# Editing a minibinder against a Hymenobacter DUF4279 protein

The target was a DUF4279 domain-containing protein from Hymenobacter.

Target sequence: MRNNHVEVSLEIRDFDDISLEELSAILGMQPSKVYRKGEKVSSNFAIKSPINRWLIHAYADQKLLPDFEEQMDTLLAIVKARQEAFISLCHRYTCEIKCAVHVYFRNGESIPSVHLESRHRDLLHLLRAEFDVDIYCFSKQPSKLRG

Starting minibinder: QLRDPSEPDPRLRLLNPERLIRPFEEELEEEDDEDEMVHFHIRYNPETNTLSLTVRREDEDGDEEERFWRFRLFN

Folding the sequences together gives this model.
């Protein structure tokens, strides 16, 4: 049985005048995930990333994931610790806070909440970051089990 | 305070997954033979104060159906 969950990340992309390593050095932190322009996005596919992408996941390892509010507060703390650098990079390049919501119908769980508190909306405005939410609804039940 | 404190930014209501899913809930229960998905994509741009909603799902012929709305938020 799959669980309903939320995954929140901050992404900086479309930088061509600095490397992924230079961006990390400016922020003084390592990313959770990167994609290098011109390199394969996966060893299993020939698709190459058309842009540099630098991401921080607001969820740690694959334990029970925190809710949306807790993940957003994690990003807020990360940004506040390096505020001038994040503002500089996010105003120069493309900055986005991404939220993926996975809903598995009939798993006995409530639908995850996505609610921006005032402090979270302030973060978006501070970084001029777009907020991008994807909600994937799966109604997967083997039809044999129903009937 | 006479001002309506519940006058929240309308864009916040469209972010609520439960509200987006509710209209499709009955349909999802009845046509559950291929575990098909409904996908909602919401984008909020703070510079233009605009919000967009895209809903994608598979139609009766197996082709992807997409519906799109764009809103300029107030305040």
């Amino acid at each position: 049985m799959r669980n309903n969950h939320v995954e929140v990340s901050l992404e900086i992309r479309d930088f061509d005048d600095i490397s992924l390593e230079e961006l990390s050095a400016i922020l003084g932190m390592q990313p959770s995930k990167v994609y290098r322009k011109g390199e394969k996005v996966s060893s299993n596919f020939a698709i190459k990333s058309p842009i540099n992408r630098w991401l921080i996941h607001a969820y740690a390892d694959q334990k029970l994931l925190p809710d949306f509010e807790e993940q957003m507060d994690t990003l807020l703390a990360i940004v506040k610790a390096r505020q001038e650098a994040f503002i500089s990079l996010c105003h120069r390049y493309t900055c986005e806070i991404k939220c993926a919501v996975h809903v598995y119908f009939r798993n006995g769980e409530s639908i995850p909440s996505v609610h921006l508190e005032s402090r979270h909306r302030d973060l978006l405005h501070l970084l001029r970051a777009e907020f991008d939410v994807d909600i994937y609804c799966f109604s997967k039940q083997p039809s044999k089990l129903r009937g | 305070q006479l001002r309506d404190p519940s006058e929240p930014d309308p864009r916040l209501r469209l972010l609520n997954p439960e509200r987006l899913i509710r209209p499709f809930e009955e349909e999802l229960e009845e046509e559950d033979d291929e575990d098909e998905m409904v996908h909602f994509h919401i984008r909020y741009n703070p510079e233009t104060n605009t919000l967009s909603l895209t809903v994608r799902r598979e139609d009766e012929d197996g082709d992807e159906e997409e519906r799109f709305w764009r809103f300029r938020l107030f305040n």

Every structure and outcome described here was computed, and none was measured.

1. The first variant combined Leu12Tyr and Pro46Val. Leu12, in the binder's first helix, grazed target Arg121, while Pro46, in a loop, rested on target His125 and Ala129. With these edits, the target was predicted to be held more weakly than by the starting design, which remained the current lead. Tyr12 made no lasting contact, and Val46 lay against target Leu124 and His125. Binder Leu15 and Ile42 lost hydrophobic contacts, which may have outweighed one gained by Ile21.

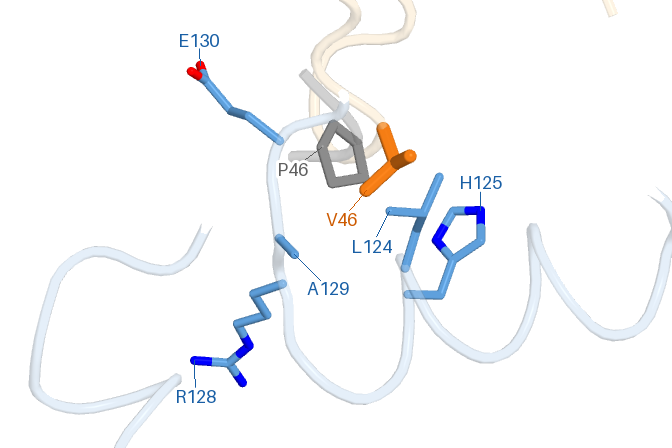
Pro46Val near target Leu124, His125 and Ala129, with the old side chain gray, the new one orange and target residues blue. Only one of the repeated predictions is pictured each time, with dashes for its possible hydrogen bonds; only those that persist from model to model count as bonds in the text.

2. Leu12Ala and Pro46Phe replaced the same binder residues, the leucine near target Arg121 and the proline on target His125 and Ala129. Against the current lead, the computed result was far worse. No reliable bound structure emerged. Proline's restraint on the loop may have mattered in both variants, but position 12 changed each time too.

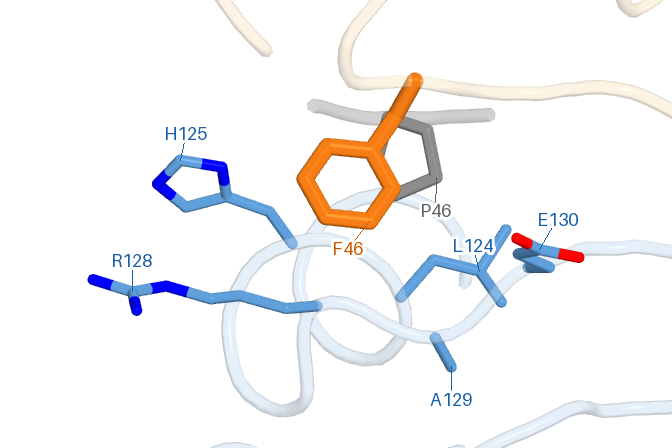
Pro46Phe near target Leu124, His125 and Ala129.

3. Glu25Ile altered a residue in the binder's second helix that leaned on target Phe105. This variant was expected to bind much less tightly than the current lead. Ile25 still met Phe105, and binder Ile21 gained target Ile135, but binder Ile42 lost Ile135 and binder Pro46 lost target His125. The contacts hardly explained so large a drop, although β-branched isoleucine generally suits a helix less well than glutamate.

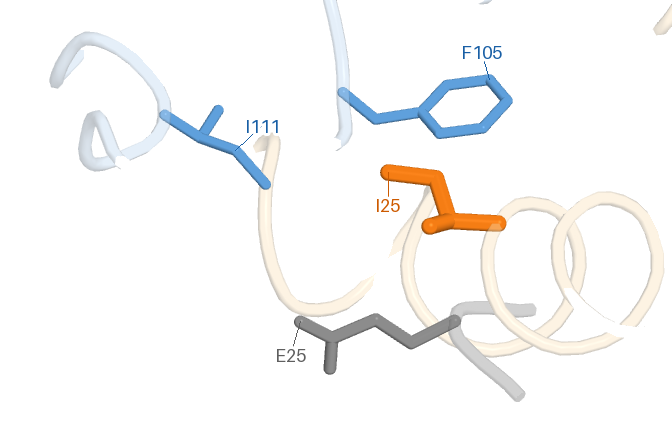
Glu25Ile beside target Phe105 and Ile111.

4. Ile21Asp changed a residue of the same helix that nestled against target Val103, Ile111 and Cys137. The model estimated that it greatly diminished binding, and could not place the binder with confidence. The likely reason was that a charged group pays heavily for leaving water to enter a nonpolar patch.

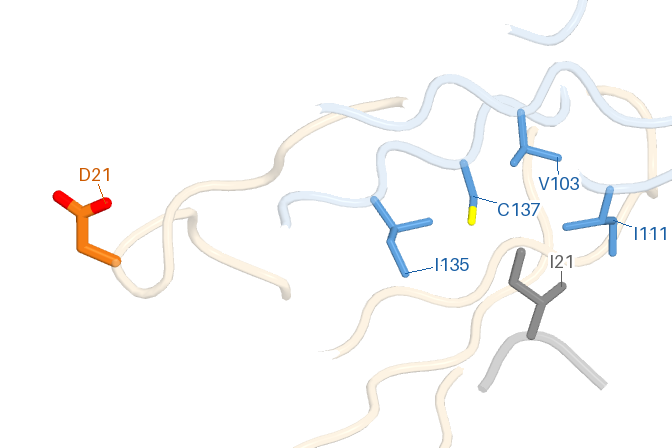
Ile21Asp, laid onto the earlier design's pose, with target Val103, Ile111, Ile135 and Cys137.

5. Asp32Glu lengthened a binder loop residue that brushed target Lys140 and Gln141. In the prediction, it looked like an even trade, and the current lead stayed. Glu32 only skimmed Gln141. Keeping the charge at so peripheral a position apparently changed little.

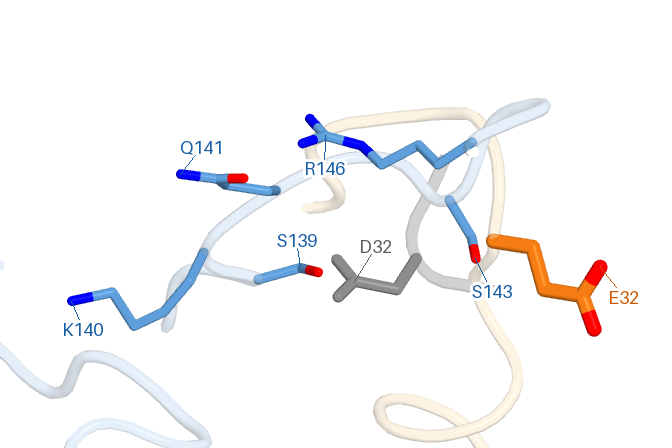
Asp32Glu near target Lys140 and Gln141.

6. Phe40Ala and His41Arg fell in the binder's first strand, which paired with a target strand. Phe40 made a backbone hydrogen bond with target Ile135 and covered Ile135 and Cys137. His41 hydrogen-bonded to target Asp132 and lay against Asp132 and Asp134. With both edits, the predicted hold was far weaker, and no dependable complex was found. Arginine might seem suited to the aspartates, while alanine removed a large hydrophobic ring, but their effects could not be separated.

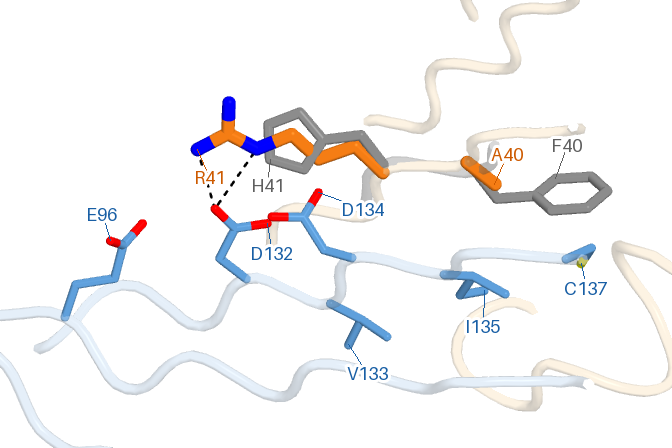
Phe40Ala and His41Arg with target Asp132, Asp134, Ile135 and Cys137.

7. Leu20Ile and Met37Phe came next. The binder's helical Leu20 just reached target Ile135, and its strand residue Met37 lay on target Phe138. The computed comparison put this variant far below the current lead. Ile20 had no persistent contact, and Phe37 still met Phe138. A rigid ring or a β-branched helix residue may have fitted poorly, but the contacts gave no clear cause.

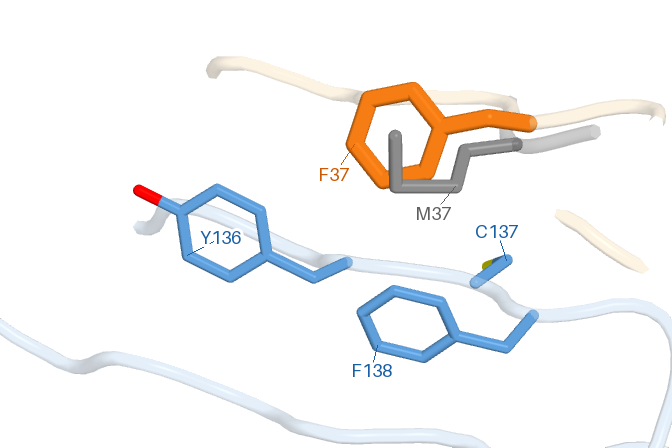
Met37Phe beside target Tyr136, Cys137 and Phe138.

8. Asp35Leu replaced a binder loop residue, just before the first strand, that formed a salt bridge with target Lys140. The variant was expected to bind more tightly, and it became the current lead. Leu35 gave up the bridge and made a backbone hydrogen bond to target Ser139, while binder Glu47 gained a salt bridge with target Arg128. Exposed salt bridges are often worth little, and leucine may have helped the loop settle near target Phe105.

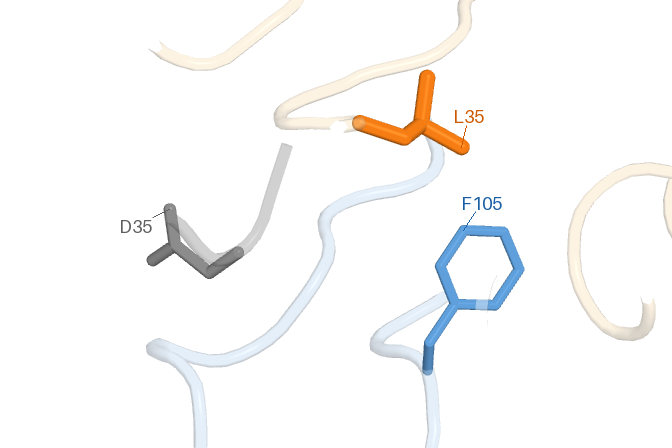
Asp35Leu near target Phe105, with the old binder laid onto the new pose.

9. Glu36Val and Val38Ala edited the binder's first strand. Glu36 made backbone hydrogen bonds with target Ser139, while Val38 paired its backbone with target Cys137 and touched target Phe105. The model estimated a sharp loss of binding. Val36 kept only part of the bonding to Ser139, and Ala38 retained the pairing but no longer reached Phe105. Either loss could have loosened this end of the strand.

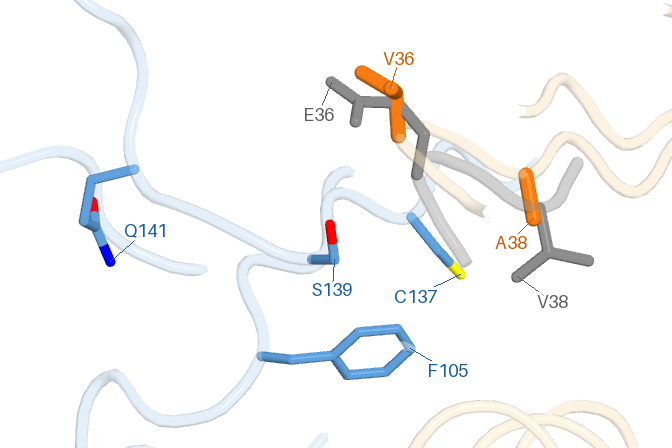
Glu36Val and Val38Ala with target Phe105, Cys137 and Ser139.

10. Glu25Ile was then combined with His39Tyr. Binder Glu25 rested on target Phe105, and the strand residue His39 hydrogen-bonded to target Asp134 and lay against Asp134 and Tyr136. The prediction looked like a long step backward. Both new residues kept those contacts, but binder Pro8 lost target Arg121, and binder Leu28 and Leu35 lost their links to target Ser139. Glu25Ile had already fared badly alone, so this said little about tyrosine.

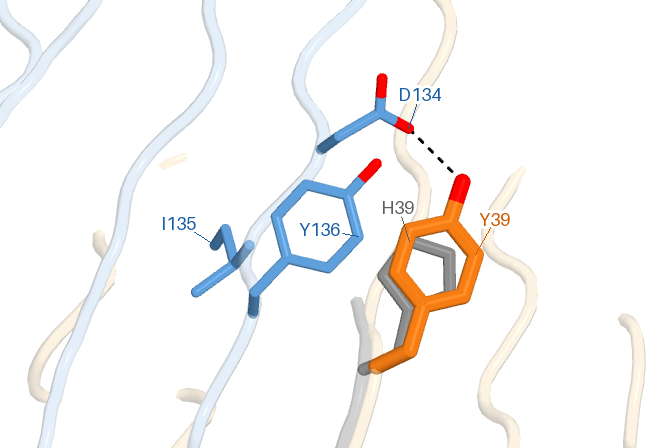
His39Tyr beside target Asp134, Ile135 and Tyr136.

11. Val38Ala and Phe40Val shrank two binder strand residues, the valine on target Phe105 and the phenylalanine on target Ile135 and Cys137. With this pair, the target was predicted to be held far more weakly. Backbone pairing survived, but Ala38 lost Phe105, Val40 packed only against Ile135, and binder Leu15 left target Leu116. Strand pairing apparently needed hydrophobic bulk to support it.

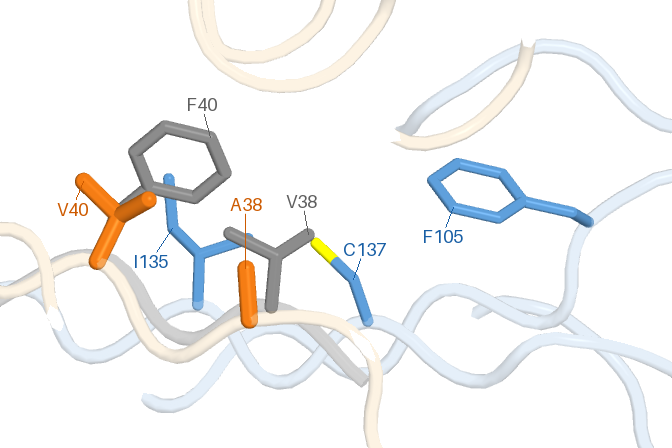
Val38Ala and Phe40Val with target Phe105, Ile135 and Cys137.

12. Pro17Tyr enlarged a residue at the start of the binder's second helix that sat on target Val114 and Ile135. Relative to the current lead, computed binding was worse. Tyr17 kept those contacts, added target Ile111 and Ser113, and hydrogen-bonded to the backbone of target Pro112. However, binder Pro8, Ile21 and Ile42 lost target Arg121, Val103 and Val133, respectively. The larger ring may have gained local contacts by unseating the binder elsewhere.

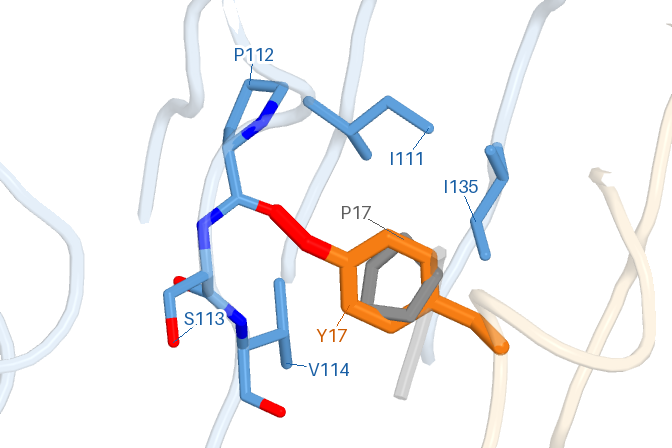
Pro17Tyr among target Ile111, Pro112, Ser113, Val114 and Ile135.

13. Pro17Arg replaced the same proline on target Val114 and Ile135. This variant was expected to bind much less tightly than the current lead. It yielded no trustworthy bound arrangement. Together with the tyrosine result, this suggested a site suited to a compact, nonpolar residue, where charge compounded the cost of bulk.

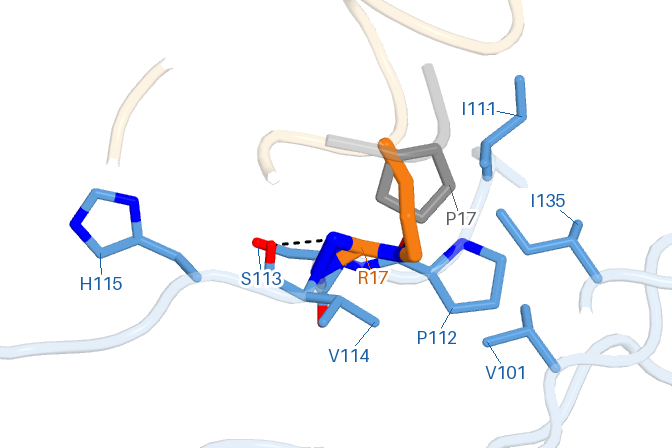
Pro17Arg near target Ile111, Val114 and Ile135.

14. Arg11Lys was paired with Glu36Leu. Arg11, in the binder's first helix, had no regular target partner, and the strand residue Glu36 made backbone hydrogen bonds with target Ser139. The model estimated that the pair boosted binding, and the variant, which retained Leu35, became the current lead. Lys11 also lacked a partner and Leu36 kept the same bonds, so the contacts did not explain the gain. Removing a charge from an acidic stretch of the binder may have helped, but neither edit was tested alone.

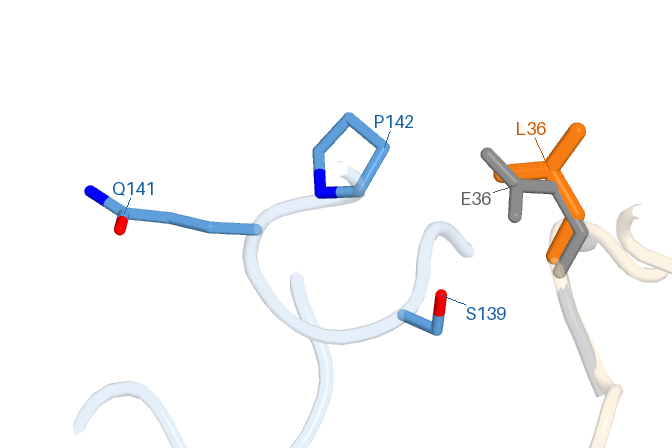
Glu36Leu beside target Ser139, Gln141 and Pro142.

15. Ile42Val shortened a binder strand residue that met target Val133 through both a backbone hydrogen bond and side-chain packing. In the prediction, it looked like a step backward. Val42 kept the bond but lost the packing, while binder Pro17 picked up target Val101. Isoleucine's extra carbon probably provided the reach needed here.

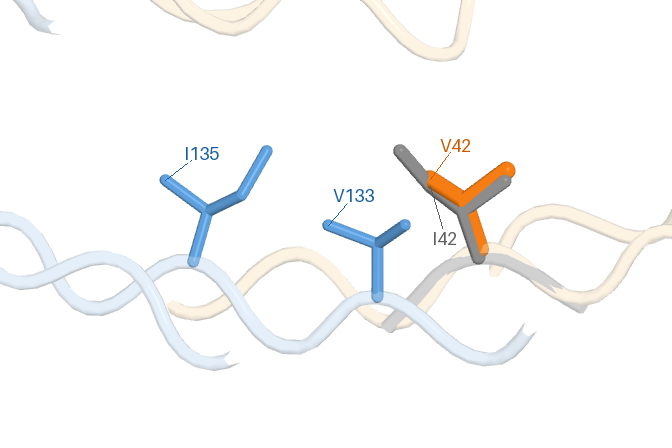
Ile42Val beside target Val133 and Ile135.

16. Asn16Asp and Glu18Arg flanked binder Pro17. The loop residue Asn16 grazed target Val114, and the helical Glu18 leaned on target Ile111. With both edits, the target was predicted to be held about equally tightly, and the current lead stayed. Both contacts persisted, though binder Leu35 lost one with target Phe105. Position 18 may have packed through the hydrocarbon stem that glutamate and arginine share, whatever its charge.

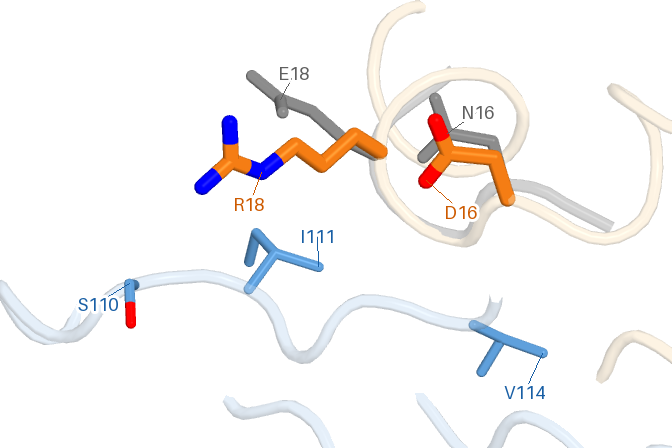
Asn16Asp and Glu18Arg near target Ser110, Ile111 and Val114.

17. Asn16Asp was next combined with Val38Ala, changing the binder residues that brushed target Val114 and packed against target Phe105, respectively. Against the current lead, the computed result was far worse. Asp16 still skimmed Val114, but binder Ala38, Phe24 and Leu35 all lost Phe105, and Leu36 lost its backbone pairing with target Ser139. New loop contacts with target Tyr104 and Ser139 evidently did not compensate. Val38Ala was the likelier cause, since every variant carrying it fared badly, although it was never tested alone.

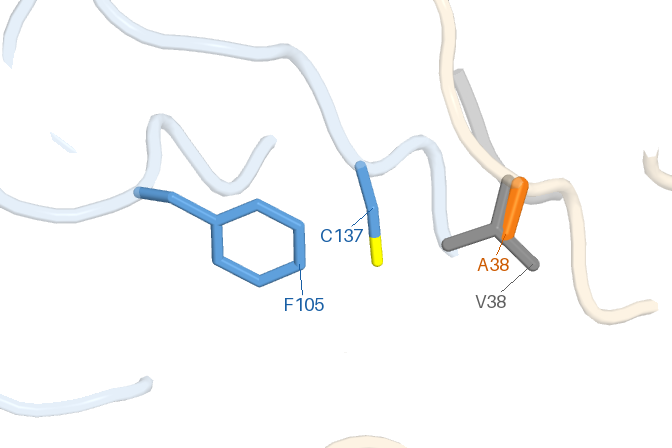
Val38Ala beside target Phe105 and Cys137.

18. Arg13Asn changed a residue in the binder's first helix that had no consistent target contact. The variant was expected to bind about as tightly as the current lead and was not carried forward. Asn13 likewise found no partner, and binder Pro8 lost target Arg121. Both sites probably contributed little.

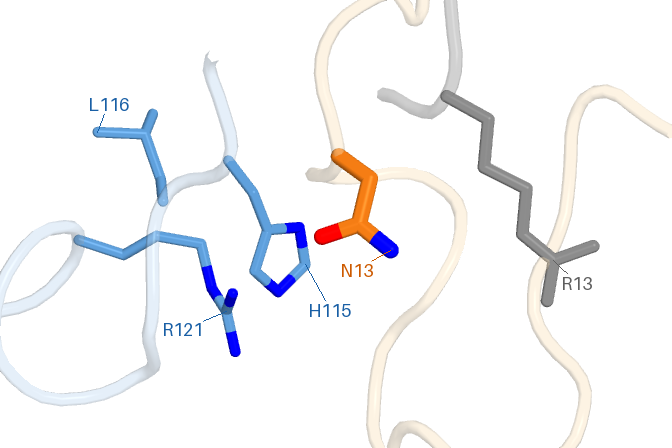
Arg13Asn near target His115, Leu116 and Arg121, with the old binder laid onto the new pose.

The best design overall was variant 14, carrying Arg11Lys, Asp35Leu and Glu36Leu. It was predicted to bind far better than the starting design, with a confidently modelled interface.

Final minibinder: QLRDPSEPDPKLRLLNPERLIRPFEEELEEEDDELLMVHFHIRYNPETNTLSLTVRREDEDGDEEERFWRFRLFN

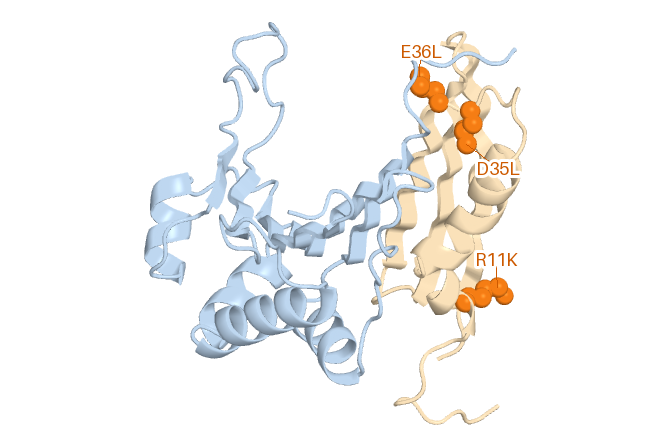
The final complex, with the target pale blue, the binder pale orange and side chains that differ from the start as orange spheres.

For this target, the predictions favored a binder strand, residues 36 to 44, paired with the target backbone from Ser139 to Phe131. One face was hydrophobic, with binder Val38 on target Phe105, Phe40 on Ile135 and Cys137, Ile42 on Val133, and Tyr44 on Leu124 and Phe131. The other offered polar partners to acidic residues: binder His39 and His41 met target Asp134 and Asp132, and binder Arg43 bridged to target Glu96, Glu130 and Asp132. This polar arrangement was modelled but never tested by a single edit.

Beside the strand, the predictions favored a helix with compact proline at binder position 17, hydrophobic isoleucine at 21, and glutamate over isoleucine at 25. Binder Ile21, Phe24, Leu28, Leu35 and Val38 clustered around target Phe105. Leucine was preferred to aspartate at binder position 35, while leucine at 36 and proline at 46 had support only from paired edits. Binder positions 13, 16, 18 and 32 tolerated the polar changes tried. The predictions argued against shrinking the strand's hydrophobic side chains, placing charge at 17 or 21, and adding bulk that gained local contacts at the expense of packing elsewhere.